# Nanobody substitutions against a Bacillus DUF5348 protein

The target is a DUF5348 domain-containing protein from Bacillus: MSNEFKQLLDLAKELAPKLQKFSELYEDVERVTSPSELTMEERYQLNVLLRVGEKLDDASYGLNNMVKPVQTSGTLEKNYETGRYEVNGISLSSGYPVEYLSELDKCYIPSRIEHNGDDYYIVALGREEDIDGVRVRIKK

The starting nanobody, numbered sequentially along its chain, is: EVQLVESGGGQVETGGSLRLSCQASGSIHSIEFMAWFRQRPGKEREFVATIDIANDATTYGSSVKGRFTISRDNAKSTVYLQMNSLKPEDTAVYYCYASLRSPGSWGQGTQVTVSS

All structures and binding effects described here are computed, and none has been measured.

## The first and third loops

Mutant 1. The starting binder has no reliable pose, so no contacts can be assigned to it. What does F33→W/Y97→R/S99→R/S102→T, spanning CDR1 and CDR3, do?

Prediction: The combination is predicted to be damaging. Added bulk and positive charge leave the pose uncertain, with no contacts to explain the decline. The starting sequence remains the working design.

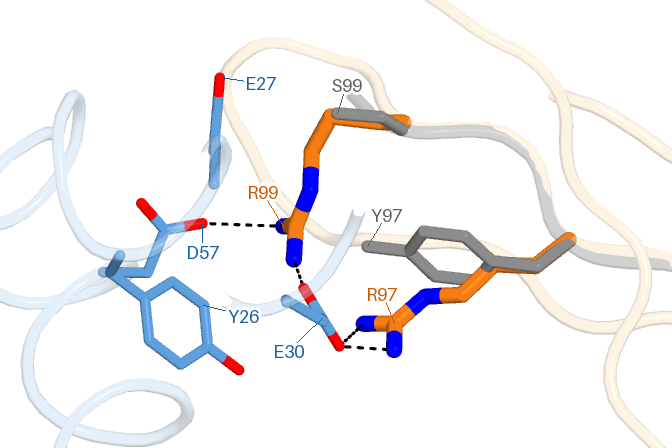
Y97→R and S99→R near target Y26, E27, E30 and D57, with the old binder overlaid on the new pose (old side chains gray, new ones orange, target residues blue). These views use one predicted model apiece and draw its polar contacts as dashes; the text follows the consensus of the predictions, so the two can differ.

Mutant 2. With contacts still undefined, how does G26→L/S102→N, in CDR1 and CDR3 respectively, fare?

Prediction: This pair is predicted to be harmful and is dropped. The binder again finds no dependable placement, so the cause is unclear.

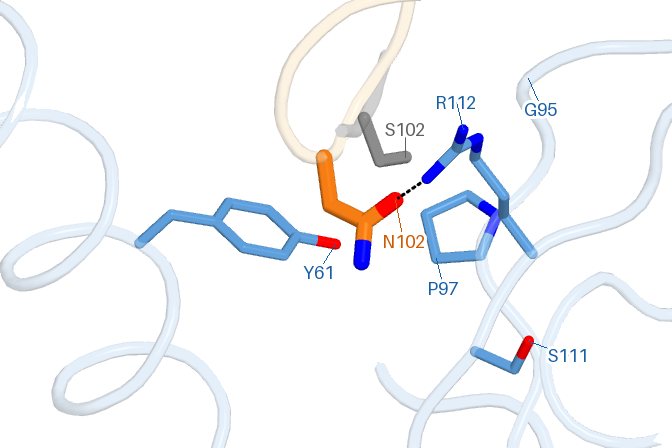
S102→N near target Y61, G95, P97, S111 and R112.

Mutant 3. Binder P103 is a rigid, uncharged CDR3 residue with no assignable partner. What follows from P103→R?

Prediction: The substitution is predicted to be highly advantageous, and it enters the working design. A defined pose emerges in which R103 forms salt bridges with target D57 and D58, hydrogen-bonds to the D57 backbone and lies against target Y61. A long, positive side chain probably suits this helix because it can reach the acids while resting on the aromatic ring. Removing proline may also free the loop.

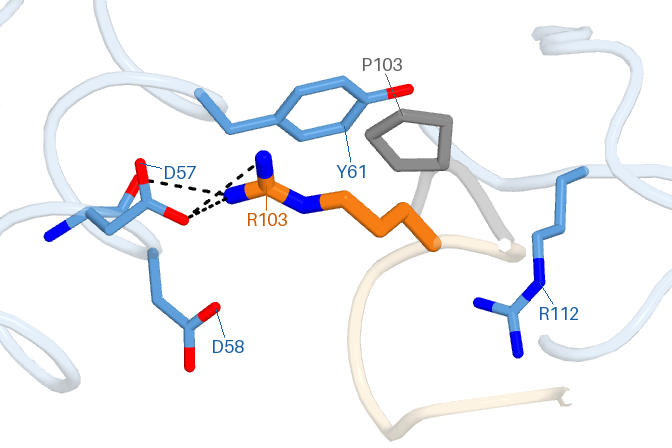
P103→R near target D57, D58, Y61 and R112, with the old binder overlaid on the new pose.

Mutant 4. Next along CDR3, binder G104 only grazes target R112. What is the effect of G104→K?

Prediction: A strongly damaging effect is predicted, and glycine stays. The pose becomes uncertain. Lysine may crowd the loop or be repelled by target R112, or the loop may need a backbone shape that glycine adopts most easily.

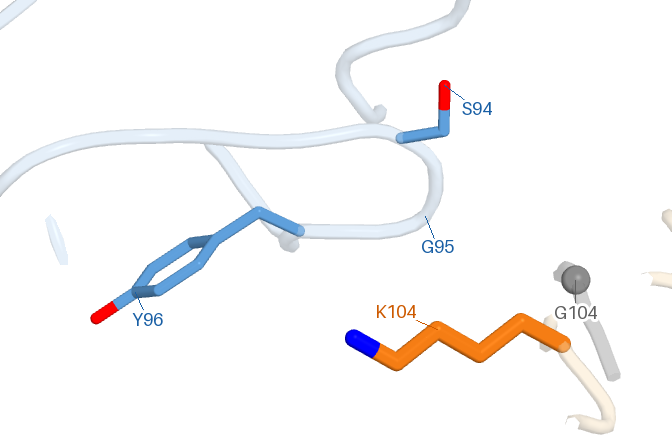
G104→K near target S94, G95 and Y96.

## CDR1 and the tip of CDR3

Mutant 5. In the binder's CDR1, H29 has no lasting contact, while F33 rests against target E114. How does H29→N/F33→E compare with the working design?

Prediction: The pair is predicted to be tolerated, with about the same result, and is not adopted. N29 likewise has no partner. E33 forms a salt bridge with target R127, but binder S27 loses its hydrogen bond to target E54, so gain and loss may cancel.

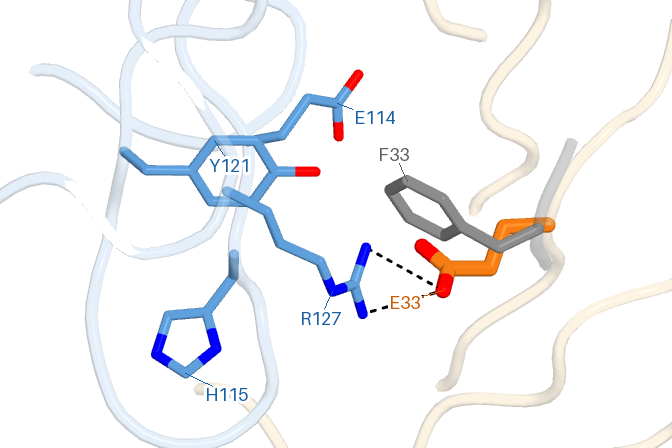
F33→E near target E114, H115, Y121 and R127.

Mutant 6. Binder G26 brushes target E30, and F33 leans on target E114. Binder R101 forms a salt bridge and S102 a hydrogen bond with target D58, and both make backbone hydrogen bonds to target R112. What about G26→K/F33→I/R101→W/S102→T?

Prediction: The set is predicted to be very harmful and is discarded. No trustworthy pose remains. Tryptophan cannot replace the charge pairing of R101, a plausible cost, although any of the substitutions could contribute.

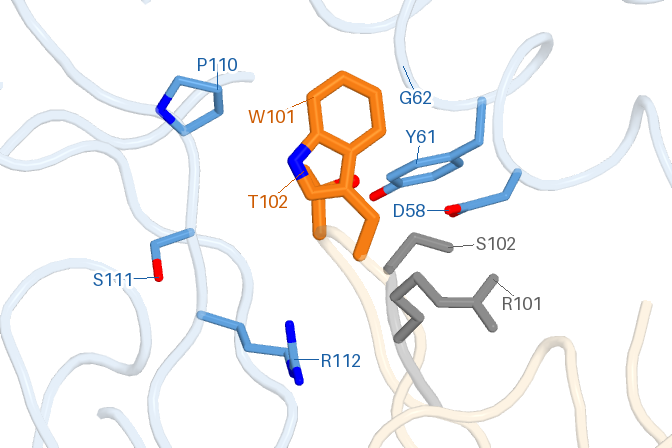
R101→W and S102→T near target D58, Y61, S111 and R112.

Mutant 7. Binder L100 and S102 both make backbone hydrogen bonds to target R112, and S102 also bonds to target D58. What happens with L100→A/S102→A?

Prediction: Together they are predicted to be helpful, and both join the working design. The backbone bonds persist, and A102 now nestles against target D58. Binder E1 gains a backbone hydrogen bond to target D57, while binder S27 loses its bond to target E54 and R103 its salt bridge to target D58. This mixed exchange does not clearly explain the gain. Small side chains may help the loop settle, but neither alanine is tested alone.

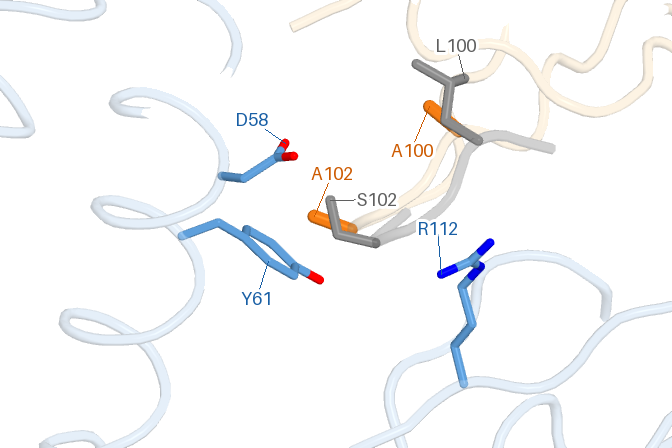
L100→A and S102→A near target D58, Y61 and R112.

Mutant 8. Binder H29 now touches and hydrogen-bonds to target E54, E32 skims target R112, and F33 meets target E114. Binder A57, in CDR2, has no regular contact. What does H29→N/E32→K/F33→E/A57→S bring?

Prediction: This combination is predicted to be advantageous and is carried forward whole. N29, K32 and S57 have no lasting target contacts. E33 pairs with target R127, though it also sits near the like charge of target E114. The salt bridge may help, but it also appears in mutant 5 without a net gain. The additional substitutions or the altered CDR3 may matter, and the contacts do not settle which.

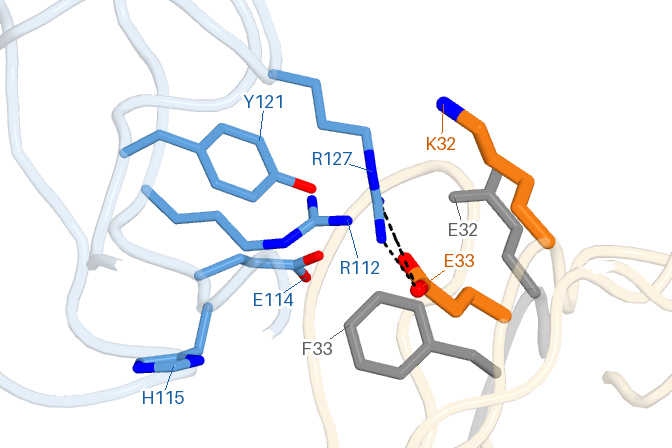
E32→K and F33→E near target R112, E114, Y121 and R127.

## CDR2 and CDR3

Mutant 9. Binder T59, in CDR2, touches target G117. Binder R103 holds target D57 by a salt bridge and a hydrogen bond to its backbone, and lies against target Y61. How does T59→I/R103→A fare?

Prediction: It is predicted to be severely damaging and is not kept. I59 still touches target G117, but A103 loses the arginine's contacts and merely brushes target R112. Binder S27 and A102 also lose contact with target E54 and D58, respectively. Given mutant 3, the missing arginine is the likelier cause.

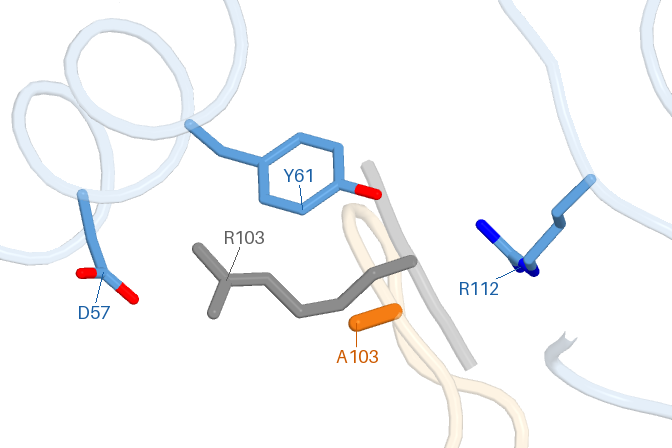
R103→A near target D57, Y61 and R112.

Mutant 10. Binder S99, in CDR3, hydrogen-bonds to target R112 and E114. What is the effect of S99→L?

Prediction: Leucine is predicted to be very harmful, so serine stays. The binder can no longer be placed reliably. A larger, nonpolar side chain has no hydroxyl to offer these charged strand residues and probably crowds them as well.

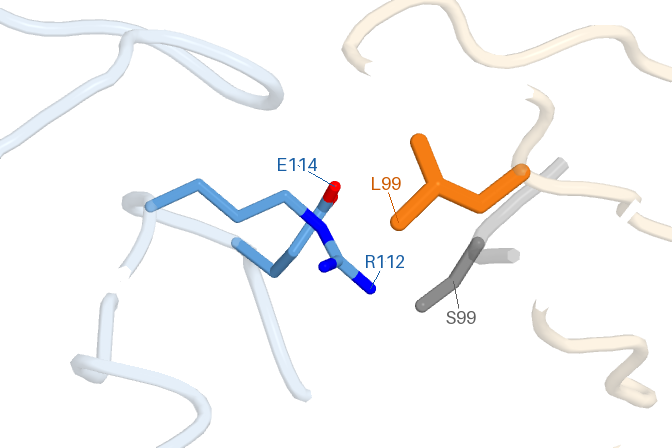
S99→L near target R112 and E114.

Mutant 11. Binder Y97, at the base of CDR3, lies against target S94, G95 and E114, hydrogen-bonding to E114 and the G95 backbone. What does Y97→W do?

Prediction: The change is predicted to be strongly damaging and is set aside. The pose is no longer well defined. Tryptophan is also aromatic, but it is larger and lacks the hydroxyl, which suggests that this site needs tyrosine's particular shape and hydrogen bonding.

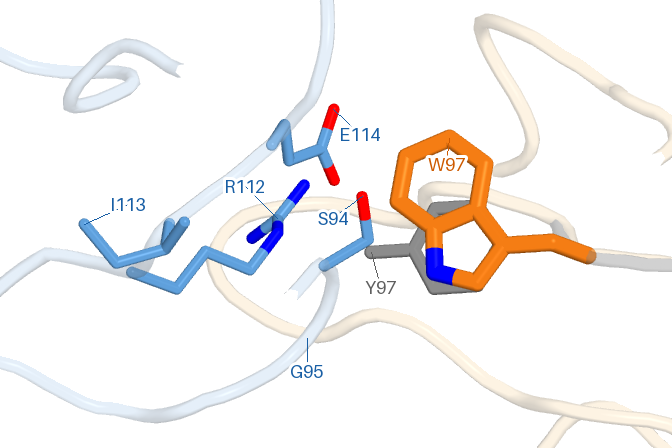
Y97→W near target S94, G95, R112 and E114, with the mutant overlaid on the earlier design's pose.

Mutant 12. Binder G26 grazes target E30 and E54, and E33 pairs with target R127 near target E114. Binder R101 pairs with target D58, while R103 engages target D57 and Y61. What comes of G26→S/E33→P/R101→G/R103→K?

Prediction: Great harm is predicted, and the working design stands. No convincing pose is found. Proline and glycine remove charges used in salt bridges and alter backbone flexibility. Lysine keeps the charge at 103 but lacks arginine's flat bonding group, though its own effect cannot be separated here.

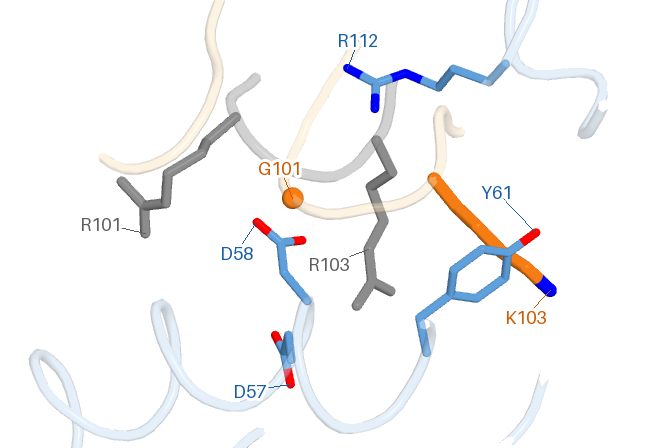
R101→G and R103→K near target D57, D58, Y61 and R112.

Mutant 13. Binder S57 has no regular partner. Binder A100 and A102 make backbone bonds to target R112, A102 touches target D58, and R103 engages target D57 and Y61. How does S57→A/A100→L/A102→H/R103→H compare?

Prediction: These substitutions are predicted to be highly damaging and are dropped. Binder A57 stays free, L100 keeps its bond, and R101 gains a backbone bond to target R112. H102 touches target D58 and Y61, with a backbone bond to Y61 in place of R112, but H103 only skims target R112. Binder E1, S27 and W106 lose contacts with target D57, E54 and S94, respectively. Histidine, shorter and mostly neutral, is probably a poor replacement for R103, although the other substitutions may add to the loss.

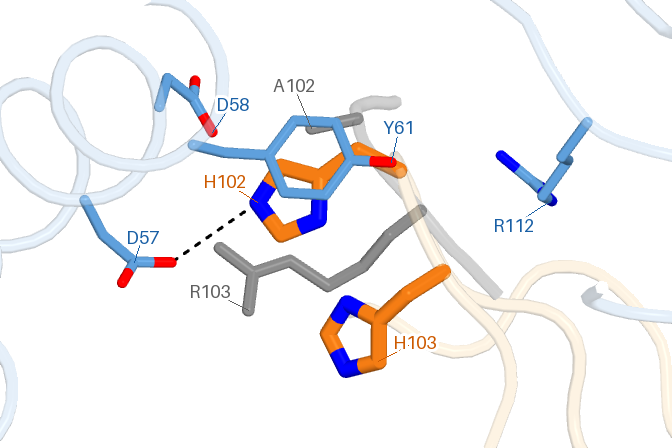
A102→H and R103→H near target D57, D58, Y61 and R112.

## The loops facing the target's helix and strands

Mutant 14. Binder S27 rests against target E54, which I28 just reaches. Binder Y97 contacts target S94, G95 and E114, and R103 engages target D57 and Y61. What does S27→R/I28→P/Y97→H/R103→D do?

Prediction: The set is predicted to be severely harmful and is not adopted. The binder's placement becomes uncertain. Aspartate at 103 would face an acidic helix, and histidine at 97 lacks tyrosine's reach. Either could be responsible, as could the CDR1 changes.

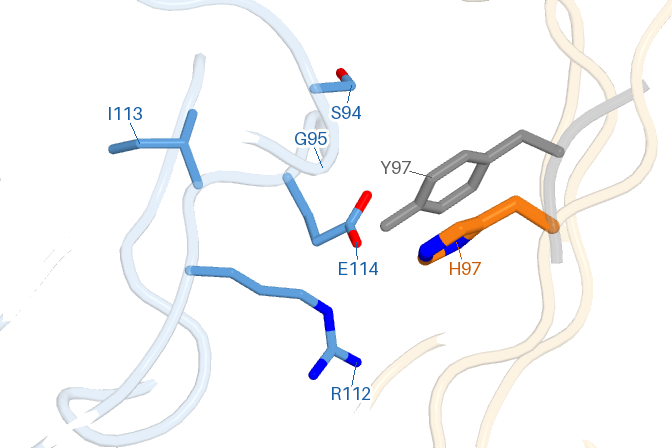
Y97→H near target S94, G95, R112 and E114.

Mutant 15. Binder G26 lightly touches target E30 and E54, and G104 brushes target R112. Binder Y97 bonds to target G95 and E114, and S99 to target R112 and E114. What is expected of G26→S/Y97→I/S99→T/G104→N?

Prediction: A very damaging result is predicted, so none is retained. There is no dependable pose. Isoleucine removes the ring and hydroxyl at 97, while threonine and asparagine add bulk at possibly tight positions. Their separate effects are unknown.

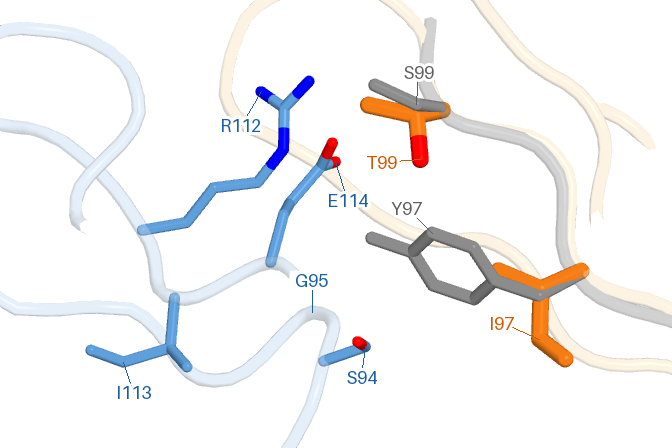
Y97→I and S99→T near target G95, R112 and E114, with the mutant overlaid on the earlier design's pose.

Mutant 16. Binder G26 and G104 make the same light contacts, S99 bonds to target R112 and E114, and R101 pairs with target D58. How does G26→T/S99→W/R101→Y/G104→Y fare?

Prediction: It is predicted to be highly harmful and is discarded. The complex cannot be modelled with confidence. Large rings at 99 and 104 may crowd the loop, and tyrosine at 101 cannot form the salt bridge, but no single cause is isolated.

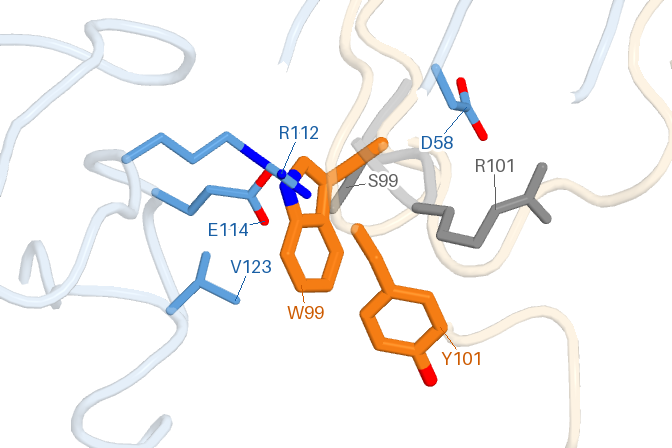
S99→W and R101→Y near target D58, R112, E114 and V123, with the mutant overlaid on the earlier design's pose.

Mutant 17. Binder Y97 lies against target S94, G95 and the acidic E114, bonding to the latter two. What happens with Y97→R alone?

Prediction: Arginine is predicted to be strongly damaging, and tyrosine stays. The pose again becomes uncertain. Although arginine could in principle pair with target E114, it probably cannot reproduce the fit of tyrosine's ring and hydroxyl, and target R112 may repel it.

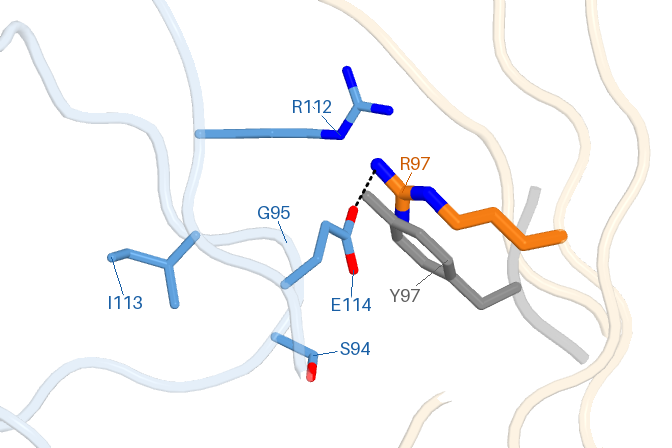
Y97→R near target S94, G95, R112 and E114.

## What the target wants

The best design is mutant 8, which carries H29→N/E32→K/F33→E/A57→S/L100→A/S102→A/P103→R. It is predicted to be far better than the start, with moderate confidence in its interface.

Its sequence is: EVQLVESGGGQVETGGSLRLSCQASGSINSIKEMAWFRQRPGKEREFVATIDIANDSTTYGSSVKGRFTISRDNAKSTVYLQMNSLKPEDTAVYYCYASARARGSWGQGTQVTVSS

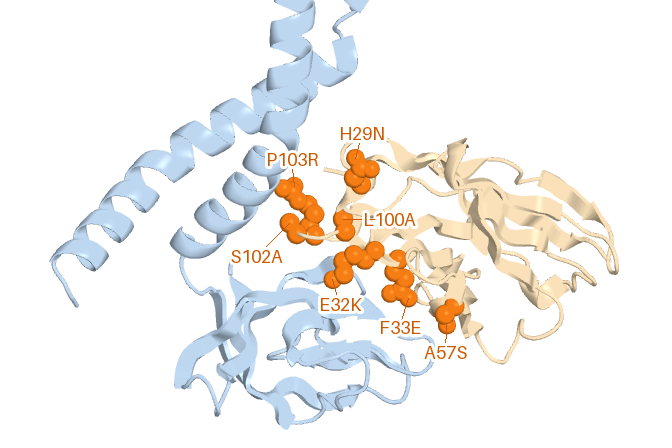
The final complex, with the target pale blue, the binder pale orange and side chains that differ from the start as orange spheres.

The predictions favor a CDR3 that spans the target's acidic helix and neighboring strands. The clearest preferences, each backed by a single substitution, are binder R103 against target D57 and Y61, Y97 against target S94, G95 and E114, a small polar S99 between target R112 and E114, and glycine at 104.

Support is less direct for binder R101 pairing with target D58, E33 pairing with target R127, and alanines at 100 and 102, whose backbones bond to target R112. The binder's framework adds untested contacts: F37 and F47 with target H115, E44 and R45 with target R84, and W106 with target S94.

The predictions argue against replacing binder Y97, even with another aromatic residue, against adding bulk at 99 or 104, and against giving up the arginine at 103.